# Editing a minibinder against endoribonuclease YbeY

The target is endoribonuclease YbeY from Alteromonas mediterranea.

Target sequence: MTAIIDVQQAFEGEEVISIDIPSPAELELWANAVLKYEGLSDQEVTIRFTDEAESQSLNSEYRGKHKPTNVLSFPFEAPPGIEINLLGDLVICAPVISREAEEQDKQVSDHYAHMTVHGLLHLMGYDHIDDAEAEEMEGKEIDILAQLGIDNPYDADE

Starting binder: RLYRGFNSPEGQRAIAEMEREIREILRALREGKISEEEAAESLLSLYRRYRRPARPIPFAGTFKRVAEEEAEEANR

Predicted structure:
């Protein structure tokens, strides 16, 4: 159940960026909750926090979409017969997460937890292409976040 | 220190270097020159090298692109 997380901060220049991103301890807590729920251990993952410019460039290059996005997931797809405890990479656009949290009246930390859990499940091969897959993946997210003390993110007031 | 990442000349050179190294490993595996275990060790070692120094390259995305290109070339 131990995640090995390479946390990267890829904001501009040499300045320390004062953007409020999750602490390494928070990321470890969230990743270990996902691994425990999925019965996995000793997985390596890179979680990169970046700005809108890099997010847009990666989204364009790898997804053909010319806008920034909240989380890009790059699952590592090992060749047949090869086993490597490497999940892949998450690229999280901090400004988008902050904006979404404000728009949805969520605590920023709760929204980061949801996006991190969501991204990790994607790295593990879950998807939401159809309704059944979406229900399964969302159900796992709800369960994991509940274990972390975070309210169901799919409950929205109108 | 953090580079400017994917959009920087340094980031793009690192991606090109990583692509070349991935290609070498995959070709050696396909040609039977290394075992699956040796390929796994080489890929993990490569992944860890590109974490240090903190160069902001999506390793898994780069790997998938190269693996798809190599599969296409093998079928030609």
């Amino acid at each position: 159940m131990t995640a090995i997380i390479d946390v990267q901060q890829a904001f501009e220049g040499e300045e320390v960026i004062s953007i409020d991103i999750p602490s390494p301890a928070e990321l470890e807590l969230w990743a270990n909750a996902v691994l425990k729920y999925e019965g996995l251990s000793d997985q390596e993952v890179t979680i990169r926090f970046t700005d809108e410019a890099e997010s847009q460039s990666l989204n364009s290059e790898y997804r053909g979409k010319h806008k920034p996005t909240n989380v890009l997931s790059f699952p590592f797809e090992a060749p047949p017969g090869i086993e490597i405890n490497l999940l892949g990479d998450l690229v999280i656009c901090a400004p988008v997460i902050s904006r979404e949290a404000e728009e949805q009246d969520k605590q920023v930390s709760d929204h980061y937890a949801h996006m991190t859990v969501h991204g990790l499940l994607h790295l593990m091969g879950y998807d939401h292409i159809d309704d059944a897959e979406a229900e399964e993946m969302e159900g796992k997210e709800i369960d994991i976040l509940a274990q972390l003390g975070i309210d169901n993110p799919y409950d929205a007031d109108e | 220190r953090l580079y400017r990442g994917f959009n920087s000349p340094e980031g793009q050179r690192a991606i090109a270097e990583m692509e070349r190294e991935i290609r070498e490993i995959l070709r050696a595996l396909r040609e039977g020159k290394i075992s699956e275990e040796e390929a796994a060790e080489s890929l993990l070692s490569l992944y860890r090298r590109y974490r240090r120094p903190a160069r902001p390259i999506p390793f898994a995305g780069t790997f998938k692109r190269v693996a798809e290109e190599e599969a296409e070339e093998a079928n030609r």

All structures and binding outcomes here are computed; none is measured.

## L to I at position 43, R to K at position 51

The binder's L43, in helix 2, rests on target I84, while its loop residue R51 touches target D6 and pairs with E44. Do these conservative edits matter?

They bring a predicted gain, and this variant becomes the working design. I43 reaches target F76 and P79 as well as I84, plausibly filling that greasy patch better. K51 keeps the salt bridge and adds a backbone hydrogen bond to Q8. Either edit could be responsible.

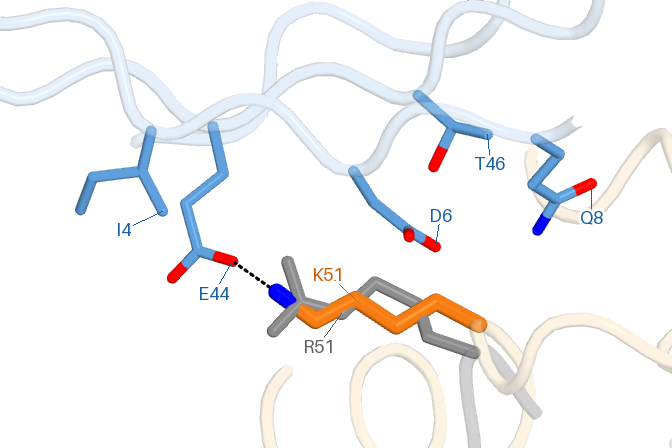
R to K at position 51 (old side chain gray, new orange), with target D6, Q8 and E44 in blue. Throughout, dashed lines are the polar contacts of just the one model drawn; the description keeps to bonds found in a majority of the models.

## A to V at position 40, K to N at position 51

In helix 2, binder A40 contacts target I84; K51 meets target D6, Q8 and E44. How do a bulkier 40 and a neutral 51 fare?

The variant ranks lower. V40 still touches I84, and N51 hydrogen-bonds to target Q8, T46 and D89, but these bonds may not repay the lost salt bridge.

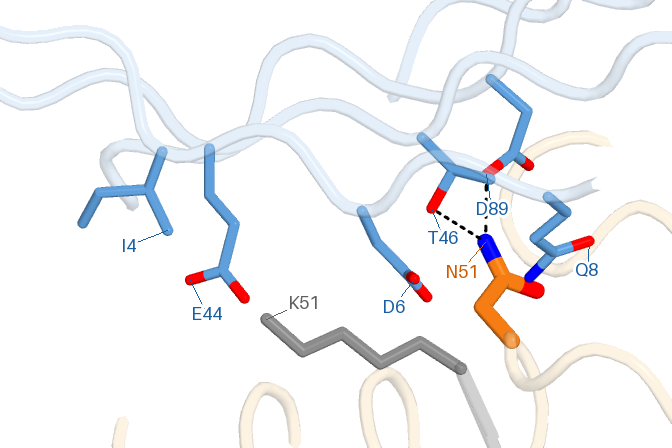
K to N at position 51, with target Q8, E44, T46 and D89.

## R to E at position 55, I to Q at position 57, F to I at position 63

In the binder's loop, R55 pairs with target D6, and I57 lies against T46, R48, D89 and V91. Binder F63, in helix 3, covers target F76 and P79. What follows from replacing all three?

The predicted loss is large. The binder shifts, and although I63 keeps its partners, E55 and Q57 find no stable ones. Charge reversal near an aspartate and lost hydrophobic packing are both plausible causes.

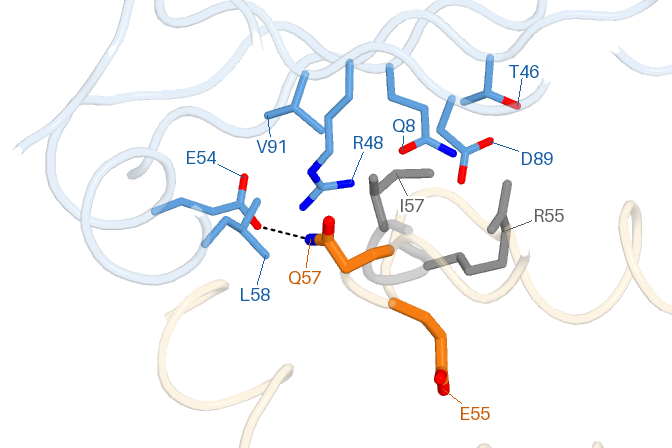
R to E at position 55 and I to Q at position 57, with target T46, R48, D89 and V91.

## A to M at position 39, R to M at position 48, P to G at position 58

In helix 2, binder A39 grazes target I82 and binder R48 pairs with target E44. The loop's P58 meets target Y62, F74 and D89. What do two methionines and a glycine do?

The variant badly underperforms in silico, and no reliable bound arrangement emerges. Lost charge or a floppier loop could explain it, but there are no contacts to judge by.

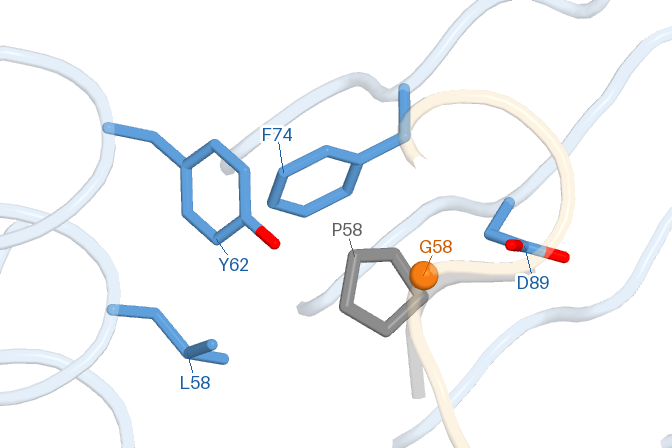
P to G at position 58, with target L58, Y62, F74 and D89.

## E to S at position 36, R to F at position 48

Binder E36, in helix 2, leans on target I82, and binder R48 still pairs with target E44. What happens without these charges?

The modelled interaction gets much weaker, and the binder moves. S36 hydrogen-bonds to the backbone of target G81. F48 touches E44 but cannot complement its charge, a likely cost.

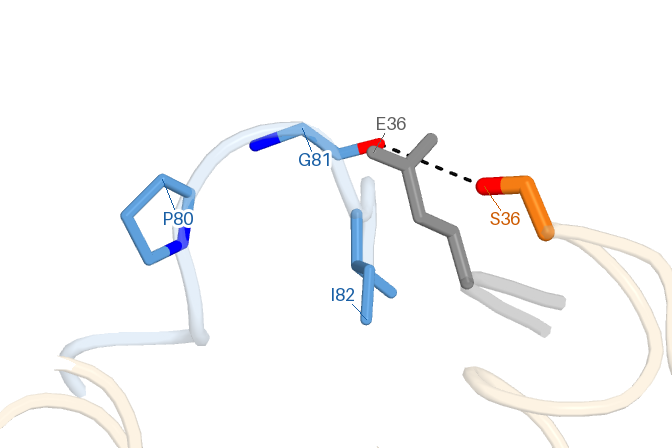
E to S at position 36, with target P80, G81 and I82.

## Y to D at position 47, R to K at position 52, A to I at position 60

Binder Y47, in helix 2, contacts target E44 and L86 and hydrogen-bonds to T46. The loop's R52 brushes target D6. In helix 3, A60 sits against target F74 and F76, its backbone bonded to D89. How does this combination rank?

It ranks far lower. D47 loses the T46 bonds and probably repels nearby E44, and K52 has no steady partner. I60 touches more of the target but loses the D89 bond, perhaps through crowding.

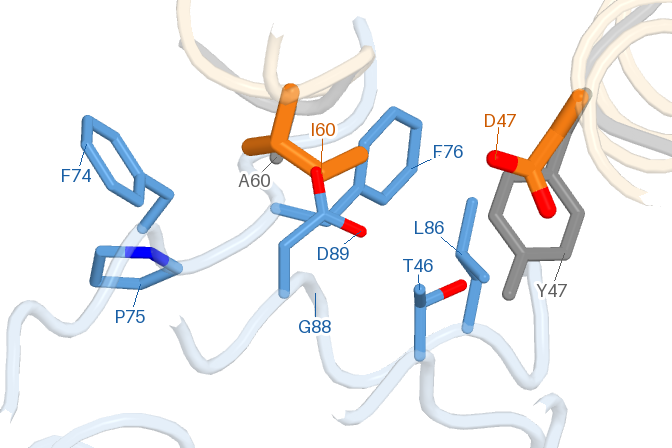
Y to D at position 47 and A to I at position 60, with target T46, F74, F76 and D89.

## L to F at position 29, K to F at position 51

Binder L29, in helix 1, just reaches target I82, and K51 engages target D6, Q8 and E44. Do aromatic rings suit these sites?

The pair is computed to be highly unfavorable. In a shifted pose, F29 packs against I82 while F51 holds nothing. As with asparagine, removing the positive charge at 51 is a likely cost.

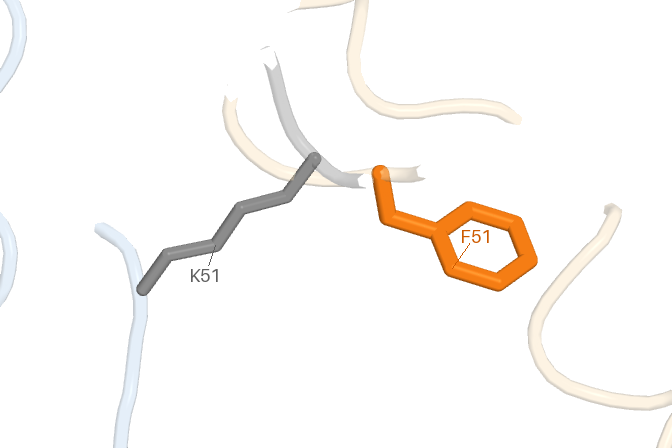
K to F at position 51, with the old binder overlaid on the new pose and no target residue near enough to draw.

## P to Y at position 56, G to A at position 61

The binder's loop residue P56 has no stable target contact, and G61, in helix 3, skims target Y62, F74 and D89. What do larger side chains change?

The variant outperforms the working design in silico and replaces it. The binder repositions, with Y56 lying against target R48, L58, D89 and V91 and hydrogen-bonding to D89. Tyrosine seems suited to this partly polar, partly greasy site. A61 contacts Y62 and may also steady its helix.

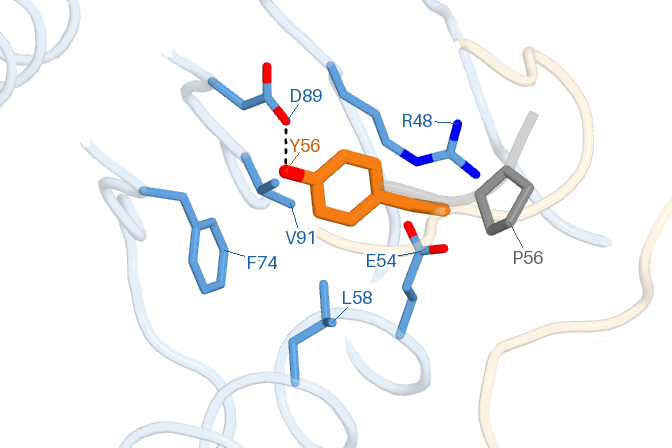
P to Y at position 56, with target R48, L58, D89 and V91.

## F to G at position 6, F to N at position 63

The binder's loop residue F6 rests on target S57, L58 and E61, while F63 covers target F76 and P79. How much do these rings matter?

Replacing both gives a large predicted loss. G6 loses contact, and N63 keeps F76 and bonds to the E77 backbone but leaves P79. Reduced hydrophobic burial at either site could be responsible.

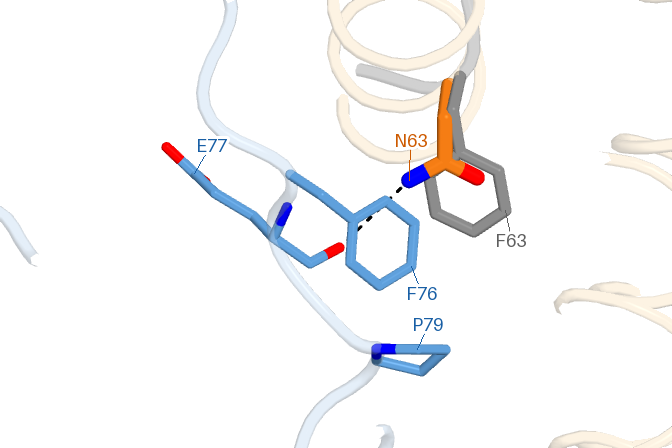
F to N at position 63, with target F76, E77 and P79.

## Y to M at position 56, P to A at position 58

Binder Y56 occupies the site around target D89 and V91, and P58 nestles against target L58, Y62 and F74. Can other nonpolar residues substitute?

The modelled interaction weakens sharply. M56 makes no lasting contact, and A58 only brushes Y62 and D89. The loop apparently depends on one or both ring shapes.

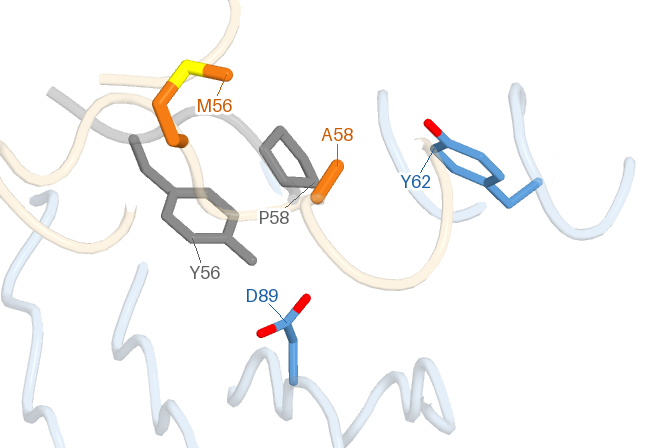
Y to M at position 56 and P to A at position 58, with target Y62 and D89 and the old binder overlaid on the new pose.

## L to F at position 44, F to M at position 63

Binder L44, in helix 2, touches target L86, and F63 lies on target F76 and P79. What if one site gains a ring and the other loses one?

The variant ranks lower, although F44 reaches target E44, I84, N85 and L86, and M63 keeps both partners. Binder P58 loses target L58 and F74, so the added contacts may come at the loop's expense.

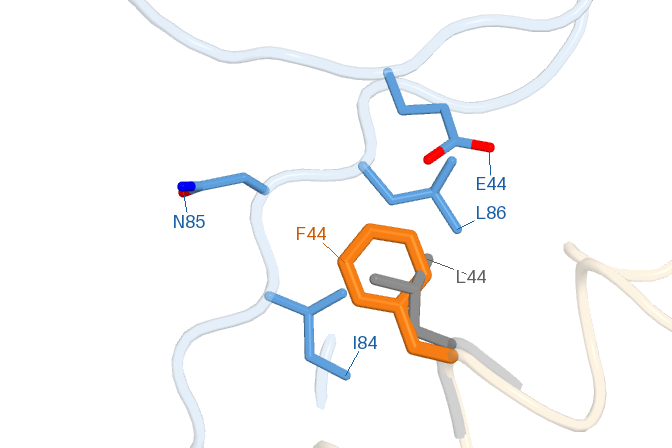
L to F at position 44, with target E44, I84, N85 and L86.

## L to H at position 2, G to S at position 5, T to V at position 62

Binder L2 and G5, in the opening loop, and T62, in helix 3, have no steady target contacts. Does editing them register?

There is a predicted gain, making this the working design. H2 and S5 remain unengaged, V62 grazes target Y62, and binder A61 now reaches target F74. These small differences do not clearly explain the result.

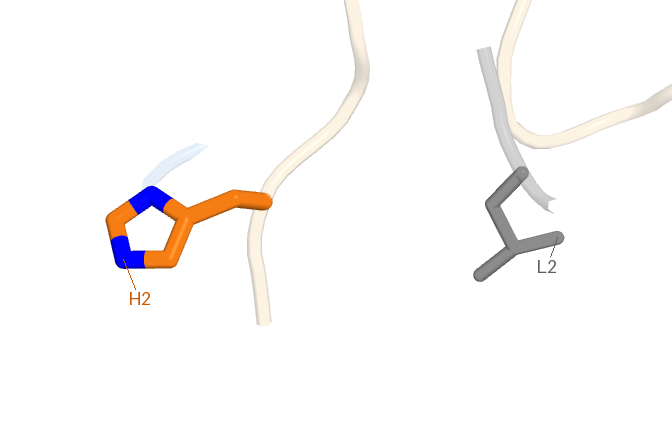
L to H at position 2, with the old binder overlaid on the new pose and no target residue near enough to draw.

## V to M at position 62, K to N at position 64

In helix 3, binder V62 lightly touches target Y62, and K64 forms a salt bridge with target E77. How do methionine and asparagine compare?

Together they are computed to be unfavorable. M62 has no stable contact, and N64 trades the salt bridge for hydrogen bonds to the backbone of target P75 and E77, possibly a poor exchange. Binder F6 also loses packing.

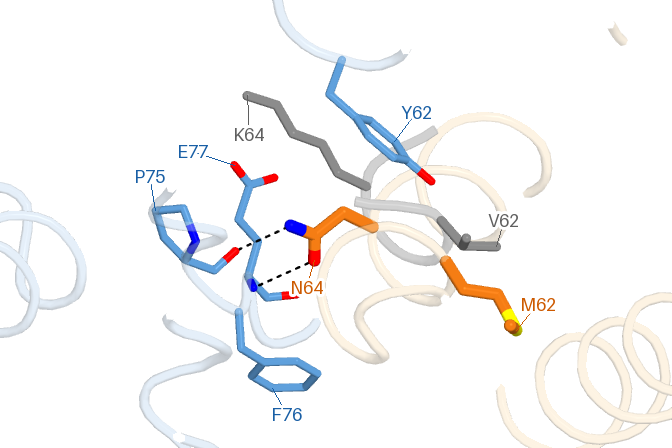
V to M at position 62 and K to N at position 64, with target Y62, P75 and E77.

## L to E at position 44, P to V at position 58

Binder L44 now only skims target E44, while P58 sits against target L58, Y62 and F74. What do an acid and a branched side chain do here?

A large predicted loss follows. The pose shifts, the binder's new E44 touches target I84 and L86, and V58 loses contact. Every variant lacking P58 ranks far lower, suggesting that proline both packs and shapes the loop.

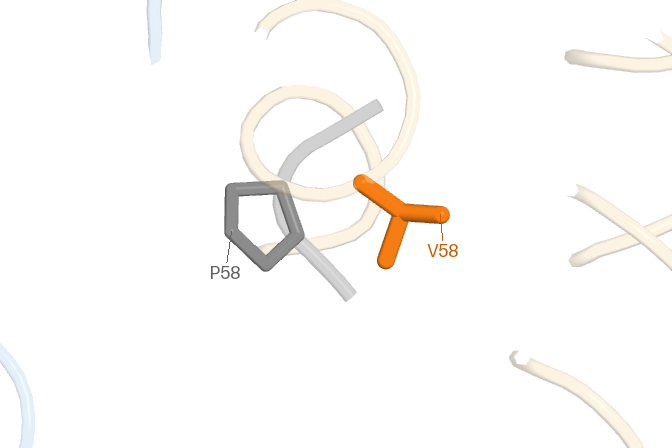
P to V at position 58, with the old binder overlaid on the new pose and no target residue near enough to draw.

## K to E at position 33, L to E at position 44

The binder's loop residue K33 has no steady partner, and L44 skims target E44. What happens when both become glutamate, with P58 intact?

The ranking is essentially unchanged, and the working design stays. Binder E33 remains unengaged, and binder E44 touches target I84. Glutamate seems tolerated at 44, which points to valine at 58 as the previous variant's problem.

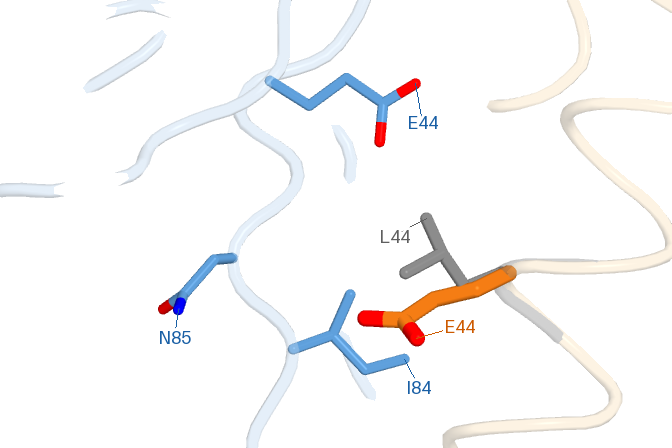
L to E at position 44, with target E44, I84 and N85.

## Y to V at position 56, K to N at position 64

Binder Y56 contacts target R48, L58, D89 and V91, and K64 pairs with target E77. How do shorter side chains fare?

The variant ranks far lower. The binder shifts, V56 scarcely reaches target R48, and N64 again bonds to the target backbone. The earlier N64 variant loses less, so removing tyrosine probably adds to the damage.

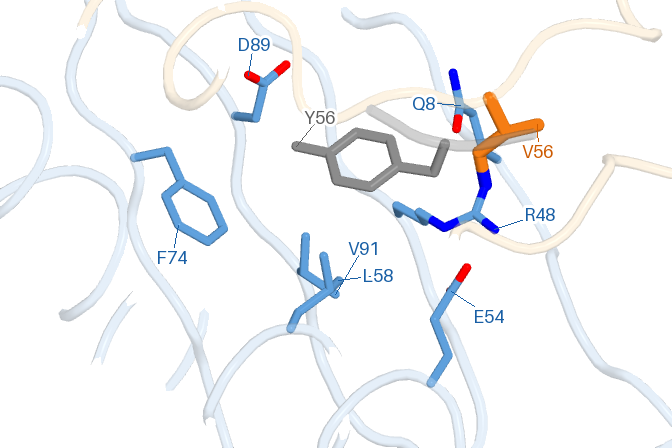
Y to V at position 56, with target R48, L58, D89 and V91.

## The best design and what YbeY asks of a binder

The best design carries H2, S5, I43, K51, Y56, A61 and V62. It ranks far higher than the start, with a confidently predicted interface.

Final binder: RHYRSFNSPEGQRAIAEMEREIREILRALREGKISEEEAAESILSLYRRYKRPARYIPFAAVFKRVAEEEAEEANR

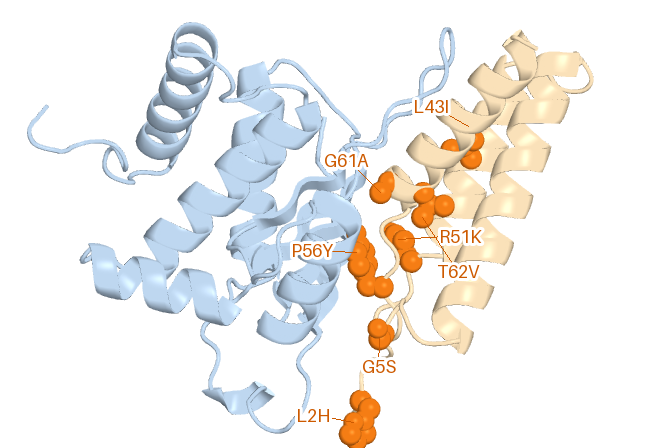
The final complex, target pale blue and binder pale orange, with side chains that differ from the start as orange spheres.

Because edits come in groups, individual preferences are inferences. The predictions favor hydrophobic binder residues over target F74, F76, P79 and I84: isoleucine at 43, phenylalanine at 59 and 63, and small alanines at 60 and 61. They favor binder Y56 and P58 against the surface around target L58, Y62 and D89, with F6 alongside, and binder Y47 hydrogen-bonding to target T46 and D89.

Positive side chains appear to suit binder positions 48, 51 and 64, facing target E44, D6 and E77. The predictions argue against neutralizing these, placing an acid at 47, or replacing the rings at 56, 58 and 63, even when the edits add contacts elsewhere.